# Nanobody Variants Against a DUF1934 Protein

The target is a DUF1934 domain-containing protein from Lachnospiraceae.

Target sequence: MTKEVLVSVRGLQFVDSEVSQAASDEELDQIETICPGEYYYRNNAHYILYEENMEEVDEPVSNMIKLRDKEFCLWKKGPVNVQMVFSEGKKTMTDYFTPFGNILIAMDTREVCVTESEDCIKIHISYGLEANYQFIADCSITIEIKSLAQK

Starting nanobody, numbered sequentially along the chain: QVQLQESGGGLVQAGGSLRLSCTTSGRTDLIVAVSWFRQAPGEEREFVGAINAFDGRLYYADSVKGRFTISRDNAKNTFYLQMNSLKTEDTAVYYCAAYAFKISGLSIWDPYYWGQGTQVTVSS

Backbone model:
Amino acid sequence: MTKEVLVSVRGLQFVDSEVSQAASDEELDQIETICPGEYYYRNNAHYILYEENMEEVDEPVSNMIKLRDKEFCLWKKGPVNVQMVFSEGKKTMTDYFTPFGNILIAMDTREVCVTESEDCIKIHISYGLEANYQFIADCSITIEIKSLAQK
Amino acid sequence: QVQLQESGGGLVQAGGSLRLSCTTSGRTDLIVAVSWFRQAPGEEREFVGAINAFDGRLYYADSVKGRFTISRDNAKNTFYLQMNSLKTEDTAVYYCAAYAFKISGLSIWDPYYWGQGTQVTVSS
Repeated sequence: MTKEVLVSVRGLQFVDSEVSQAASDEELDQIETICPGEYYYRNNAHYILYEENMEEVDEPVSNMIKLRDKEFCLWKKGPVNVQMVFSEGKKTMTDYFTPFGNILIAMDTREVCVTESEDCIKIHISYGLEANYQFIADCSITIEIKSLAQK
Repeated sequence: QVQLQESGGGLVQAGGSLRLSCTTSGRTDLIVAVSWFRQAPGEEREFVGAINAFDGRLYYADSVKGRFTISRDNAKNTFYLQMNSLKTEDTAVYYCAAYAFKISGLSIWDPYYWGQGTQVTVSS
């Protein structure tokens, strides 16, 4: 892996439906983002730093990923400040702070699948998302960290 | 996505009362809070009050405490701003806004969704 990398993130969400035959048509949010970033390997962990810009957010969000074994940690700083932990087979919780109180976010992680090669790391995360104890969606995330040198 | 539509604005005499409505639609299950803002000509947009959509906790700006009340009707997806003891200083365009939670991929944010605004004019 080179220091300079391309971070590709694709997310899918499936919202619960009361109609079973409509369940296959409940794929709502499908977003792909591609950002430049920096890669480091320290203490048997992969670290990825990247900034994201969203049209609804005036300032960039700074992100740090720490990947070790089956645990994917994400720290966000800037207009959004949150720590999200995806640990295979575990339900983790974090507070999301708003001016009107905290939202308790829960990530019920079913799978963290990691595939590493010389110039690419691929991560697939499957989890259930809750907010204030209310089910929101079943989510999957596909992340690709790819070396930029000679590519 | 969340859509908002205000109604109930108009002309009222000082000391009078007016009730504004904010009807929400779309992914209303993602709404964290509904807020009221106002903007007088040549001034910055000012926070008026808010209601937390999960627990009903209420917030008011000092300038409106005791005079304004926020409430909701879940069956109609509608939020209300009851304005009593109105003053000429309350003349403004009033906006409702929804703070809605969103996660997509590794992105998380709570954007505001804004209504179009409704004019309130308080005459002396």

Every structure and binding outcome here is a computer prediction rather than a measurement.

## Step 1: Phe101Glu

Problem: In the binder's CDR3 loop, Phe101 rests against target Ile103 and Ile105. Does the Phe101Glu variant lose predicted affinity?

Solution: Yes, a great deal, so the starting design stays. The variant has no reliably modelled binding position. A charged carboxylate is probably a poor substitute for an aromatic ring on this hydrophobic patch.

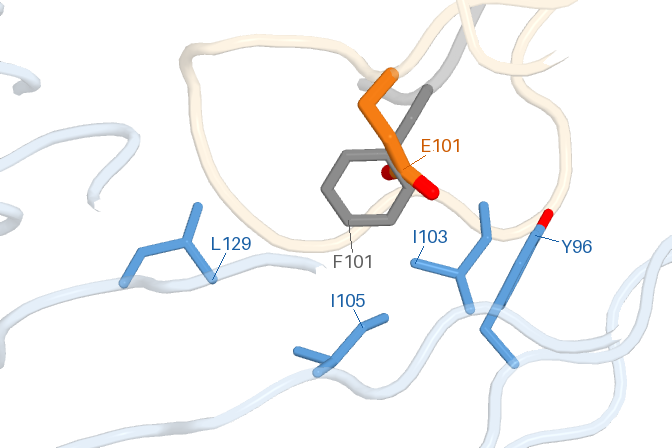
Phe101Glu laid onto the earlier design's pose, with the old side chain gray, the new one orange, and target Tyr96, Ile103, Ile105 and Leu129 blue. Here and below, any dashes link polar atoms that lie close in one sampled model; the description keeps to bonds found in a majority of the models.

## Step 2: Val32Ile

Problem: Val32, in CDR1, touches target Ile103. Would the Val32Ile variant bind more weakly than the starting design, or more strongly?

Solution: More strongly, by prediction, and Val32Ile is carried forward. Isoleucine keeps the contact and also reaches target Thr98, while binder Arg27 gains a hydrogen bond to the backbone of target Ile136. The extra carbon probably fills spare room.

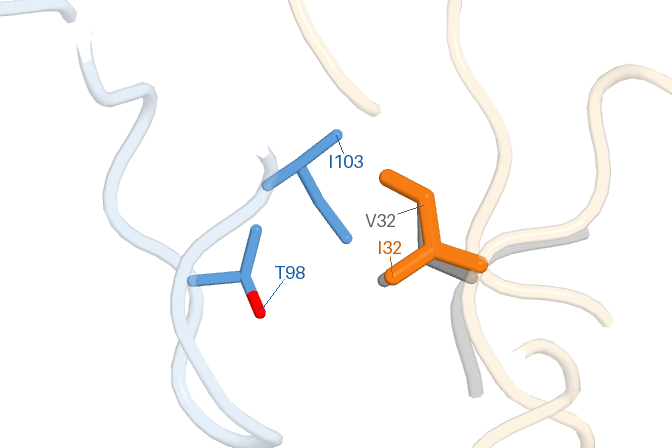
Val32Ile with target Thr98 and Ile103.

## Step 3: Leu106Tyr

Problem: Leu106 of CDR3 sits among target Val9, Phe72, Leu74, Ile141 and Ile143, with a backbone hydrogen bond to Lys76. A colleague expects Leu106Tyr to bind more poorly than the best design so far. Do you agree?

Solution: The prediction does: binding is far poorer, and leucine stays. No dependable bound arrangement emerges. This hydrophobic pocket may be unable to accommodate a rigid ring tipped with a polar hydroxyl.

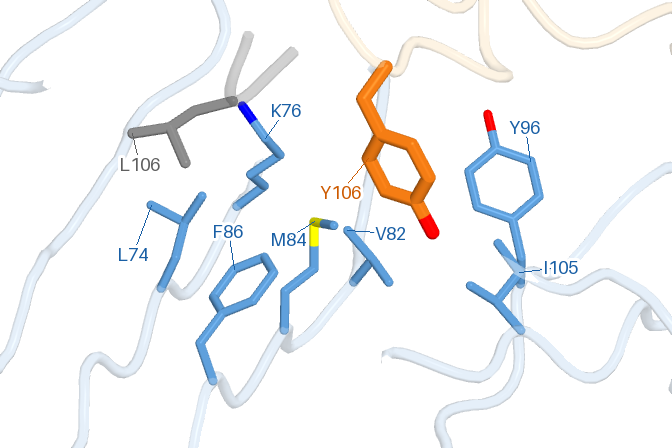
Leu106Tyr laid onto the earlier design's pose, with target residues including Leu74, Lys76, Met84 and Phe86.

## Step 4: Asp110Ser

Problem: Asp110, in CDR3, lies against target Tyr96 and hydrogen-bonds to it through both backbone and side chain. Does Asp110Ser compromise recognition?

Solution: No, predicted recognition improves, and Asp110Ser joins Val32Ile. Serine keeps the hydrogen bonding, and binder Phe101 gains contact with target Ala131 and Ile136. Shedding a negative charge may help a loop that runs beside acidic target residues such as Glu56.

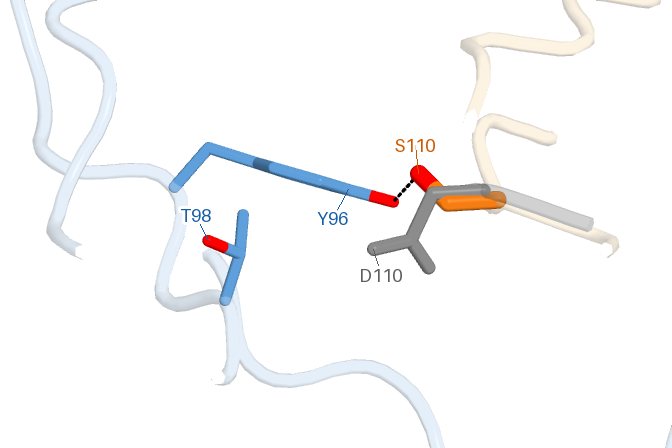
Asp110Ser with target Tyr96 and Thr98.

## Step 5: Phe54Tyr

Problem: Phe54 of CDR2 meets target Ile103, Ala131 and Asn132. Does Phe54Tyr cost the binder affinity?

Solution: No, it gains predicted affinity, and the replacement is kept. Tyrosine still meets target Ile103 and Asn132, though no longer Ala131. Its hydroxyl may suit this partly polar spot, but no new contact explains the gain.

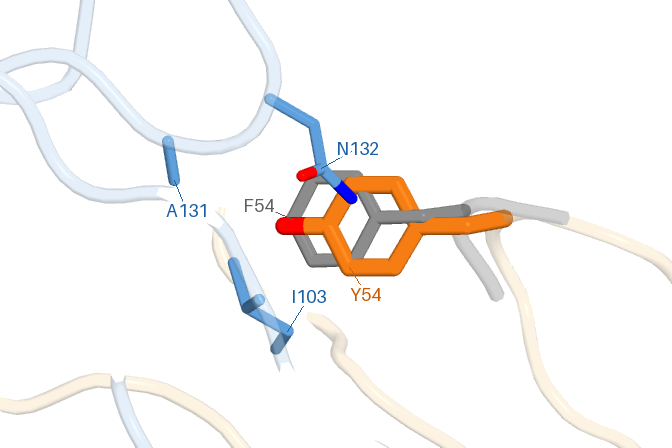
Phe54Tyr with target Ile103, Ala131 and Asn132.

## Step 6: Asp29Leu

Problem: Asp29, in CDR1, only grazes target Phe135 and Ile136. Would Asp29Leu weaken or strengthen binding relative to the best design so far?

Solution: Weaker binding is predicted, so aspartate stays. Leucine merely brushes the same residues and target Gln134. Nearby, binder Arg27 loses its hydrogen bond to target Ile136 and engages target Gln13 and Asp29. The leucine probably remains too exposed to repay its hydrophobicity.

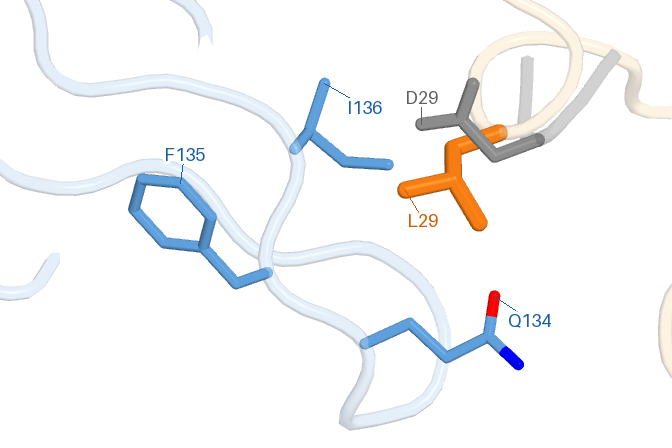
Asp29Leu with target Gln134, Phe135 and Ile136.

## Step 7: Asn52Leu

Problem: Asn52 of CDR2 hydrogen-bonds to the backbone of target Phe100. Is it true that the Asn52Leu variant binds more poorly than the best design so far?

Solution: Yes, according to the prediction, and it is set aside. Leucine leans on target Phe100, but its side chain cannot hydrogen-bond. The packing apparently fails to compensate for depriving the backbone of a polar partner.

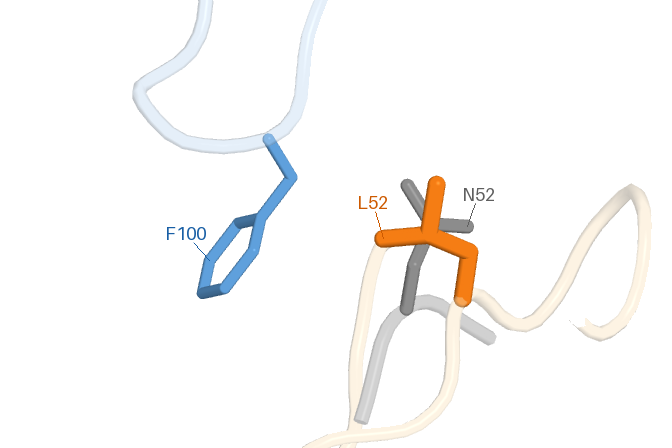
Asn52Leu with target Phe100.

## Step 8: Gly105Leu

Problem: Gly105, in CDR3, makes backbone hydrogen bonds to target Gln13 and Tyr127. Does Gly105Leu impair recognition?

Solution: No, predicted recognition is about the same, and glycine is retained. Leucine contacts target Val9 through Leu12, Glu32 and Ile141, and its backbone bonds to Glu32 and Tyr127. Other contacts shift, with binder Ile103 and Leu106 losing backbone hydrogen bonds, so gains and losses may cancel.

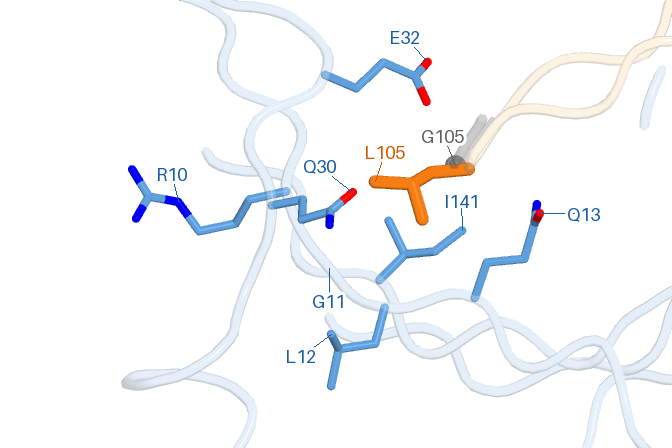
Gly105Leu with target residues including Arg10, Leu12, Gln13, Glu32 and Ile141.

## Step 9: Tyr99Thr

Problem: Tyr99 of CDR3 lies along the target loop formed by Thr98, Pro99 and Phe100. Does the Tyr99Thr variant lose affinity?

Solution: Yes, the predicted loss is large, and tyrosine stays. Threonine makes no lasting contact with the target. It is probably too short to supply the broad surface that the ring offers this loop.

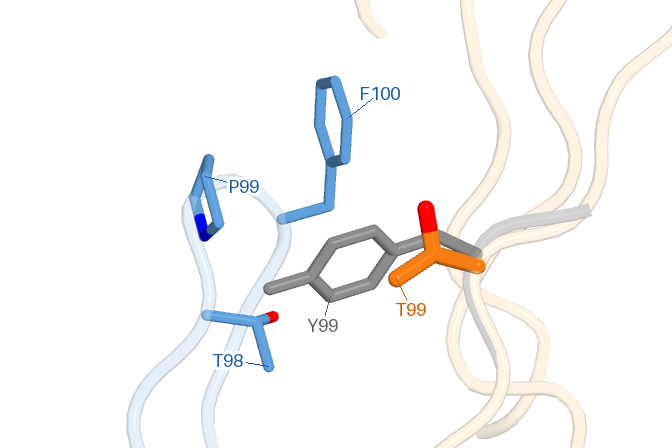
Tyr99Thr with target Thr98, Pro99 and Phe100.

## Step 10: Ile103Met

Problem: The binder's own Ile103, in CDR3, touches target Gln13, Leu129 and Ile136, and its backbone hydrogen-bonds to Gln13. Would Ile103Met make binding weaker or stronger?

Solution: Weaker, by prediction, so isoleucine remains. Methionine keeps the interactions with target Gln13 and Leu129 but trades Ile136 for Cys139. Binder Phe101 also loses touch with target Ile136. A branched side chain may hold this patch together better than a flexible one.

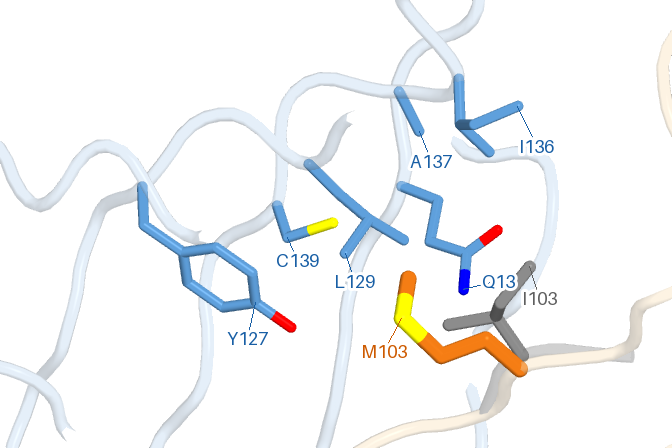
Ile103Met with target residues including Gln13, Leu129, Ile136 and Cys139.

## Step 11: Ala33Leu

Problem: Ala33, in CDR1, sits against target Phe100. Suppose a colleague says that Ala33Leu binds more poorly than the best design so far. Does the claim hold?

Solution: Yes, computed binding is much poorer, and alanine stays. Leucine still touches target Phe100, but binder Ala50 no longer does, and binder Ile103 loses its backbone bond to target Gln13. The larger side chain probably crowds the recess that receives the target's ring.

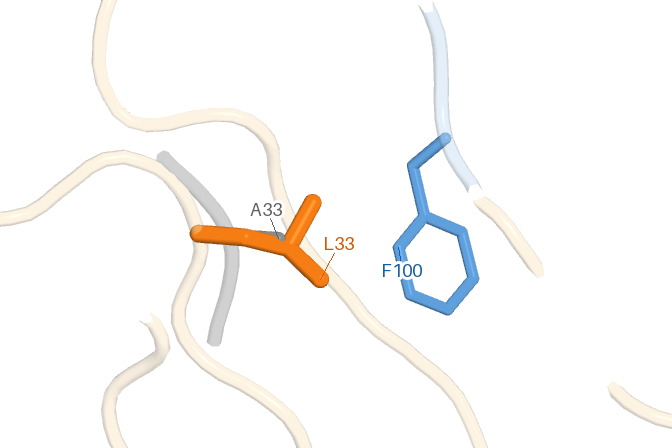
Ala33Leu with target Phe100.

## Step 12: Ala50Val

Problem: Ala50 of CDR2 also contacts target Phe100. Does Ala50Val compromise recognition?

Solution: Yes, predicted recognition suffers, and the replacement is dropped. Valine keeps the contact, but binder Tyr59 loses its own with that ring. Even modest added bulk seems to disturb how target Phe100 is seated.

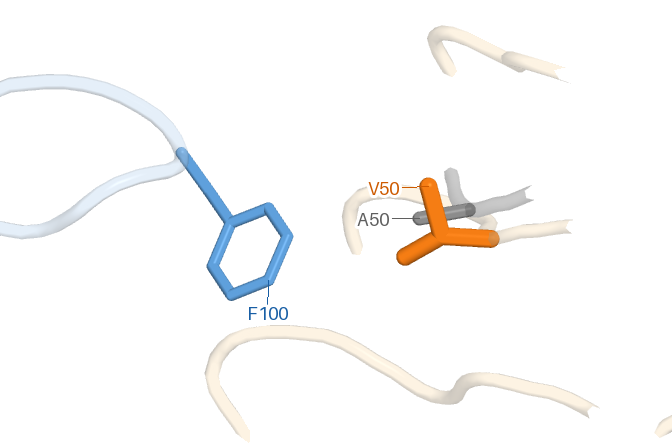
Ala50Val with target Phe100.

## Step 13: Ser107His

Problem: Ser107, in CDR3, hydrogen-bonds to target Glu52. Does the Ser107His variant give up affinity?

Solution: Yes, predicted affinity falls, so serine stays. Histidine hydrogen-bonds to target Glu52 and Lys76 and presses against both, as well as Met54. However, binder Leu106 loses its backbone bond to target Lys76 and its contact with Phe86. The rigid ring may win its contacts at its neighbor's expense.

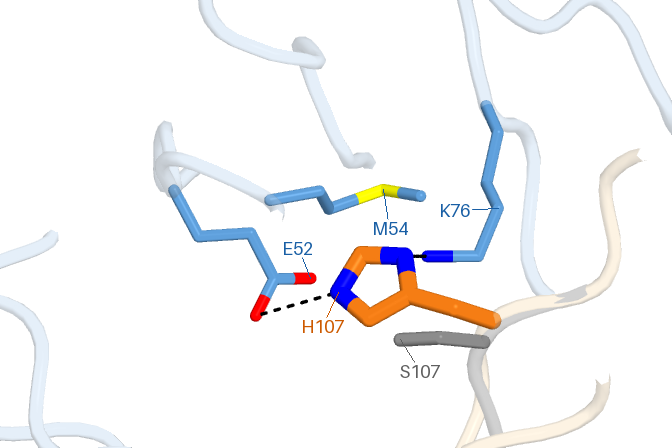
Ser107His with target Glu52, Met54 and Lys76.

## Step 14: Tyr99Arg

Problem: Return to Tyr99 of CDR3, whose ring covers target Thr98, Pro99 and Phe100. Would the Tyr99Arg variant bind less tightly than the best design so far, or more?

Solution: Far less tightly, by prediction, and tyrosine is kept. Arginine only skims target Pro99. Taken with the threonine result, this suggests that length is insufficient and that the loop favors an aromatic face.

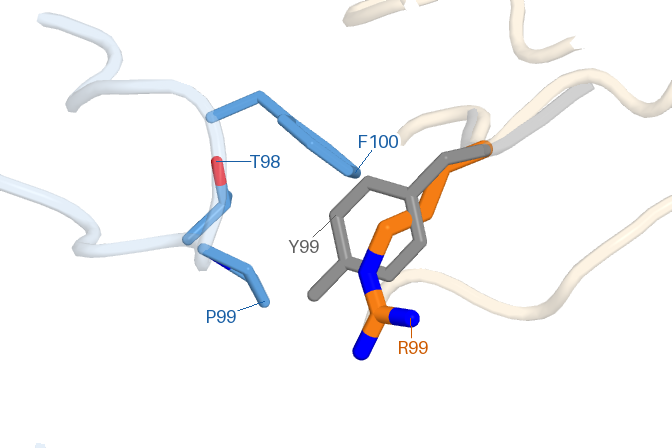
Tyr99Arg with target Thr98, Pro99 and Phe100.

## Step 15: Leu106Trp

Problem: In the best design so far, Leu106 of CDR3 nestles among target Phe72, Leu74, Phe86, Ile141 and Ile143, its backbone bonded to Lys76. Would you side with a colleague who expects poorer binding from Leu106Trp?

Solution: Poorer binding is indeed predicted, and leucine remains. Tryptophan additionally reaches target Val9, Tyr50 and Ile65 but loses Phe86 and the Lys76 bond. Its bulk probably displaces the loop. The smaller tyrosine carries a heavier penalty, so shape or polarity likely matters too.

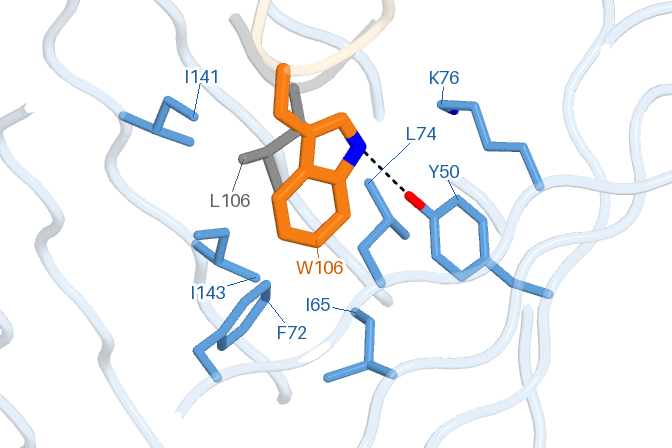
Leu106Trp with target residues including Tyr50, Ile65, Phe72, Leu74 and Lys76.

## Step 16: Ser107Gln

Problem: Consider again Ser107 of CDR3 and its hydrogen bond to target Glu52. Does Ser107Gln harm recognition?

Solution: No, predicted recognition is essentially unaffected, and serine is retained. Glutamine preserves the bond and adds packing against target Glu52 and Met54, without evident benefit. Its flexibility may let it fit where histidine disturbs the loop.

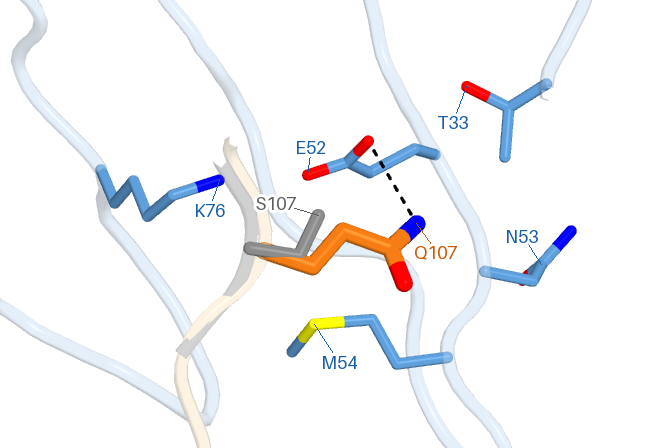
Ser107Gln with target residues including Glu52, Met54 and Lys76.

## Step 17: Trp109Val

Problem: Trp109, in CDR3, rests on target Met54 and Val57 and hydrogen-bonds to the backbone of Glu55. Does the Trp109Val variant lose affinity?

Solution: No, predicted affinity is roughly preserved, though tryptophan stays. Valine lacks the hydrogen bond but touches target Met54, Val57 and Val80, while binder Lys102 shifts its salt bridge from target Glu55 to Glu56. A smaller hydrophobic group appears sufficient here.

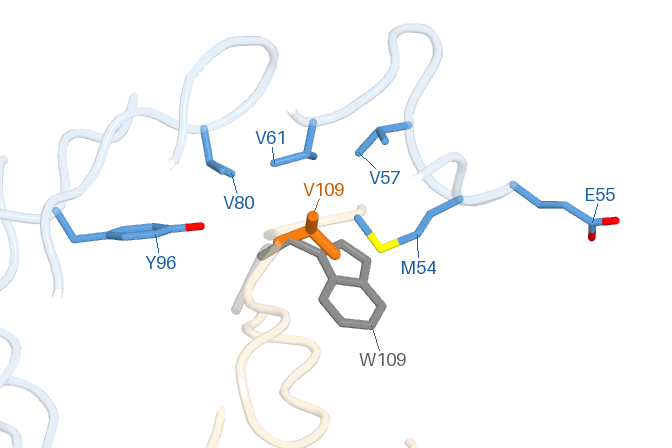
Trp109Val with target residues including Met54, Glu55, Val57 and Val80.

## What the target wants from a binder

The best design overall carries Val32Ile, Phe54Tyr and Asp110Ser, and its predicted binding is far better than that of the starting design.

Final sequence: QVQLQESGGGLVQAGGSLRLSCTTSGRTDLIIAVSWFRQAPGEEREFVGAINAYDGRLYYADSVKGRFTISRDNAKNTFYLQMNSLKTEDTAVYYCAAYAFKISGLSIWSPYYWGQGTQVTVSS

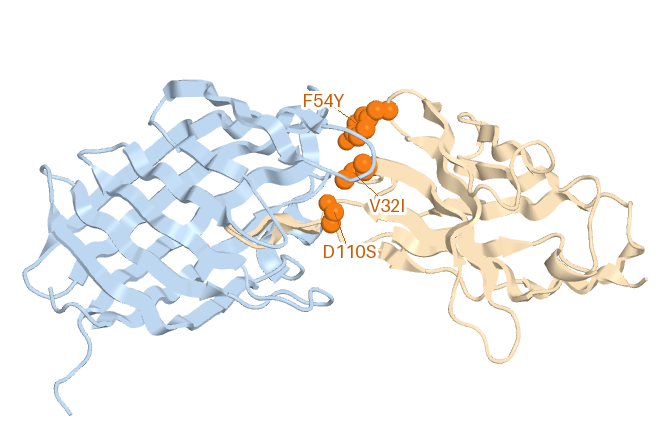
The final complex, with the target pale blue, the binder pale orange, and the Val32Ile, Phe54Tyr and Asp110Ser side chains as orange spheres.

The predictions favor a CDR3 that fits closely against the target's hydrophobic strands. Binder Phe101 supplies an aromatic ring, Ile103 a branched hydrophobic chain, and Leu106 an aliphatic plug for the pocket around target Phe72 and Leu74.

They also favor a snug seat for the target loop bearing Phe100. On the binder, that means an aromatic Tyr99, small side chains at 33 and 50, and a hydrogen-bonding Asn52. Around these anchors, isoleucine is preferred at 32, tyrosine at 54 and a neutral serine at 110. Leucine at 105, glutamine at 107 and valine at 109 are each tolerated.

The predictions argue against a negative charge at binder position 101, methionine at 103, large rings at 106, histidine at 107, added bulk at 33 or 50, loss of the ring at 99, and leucine in place of the polar residues at 29 and 52. A side chain that touches more of the target need not improve predicted binding, so judge each replacement by what happens to its neighbors as well.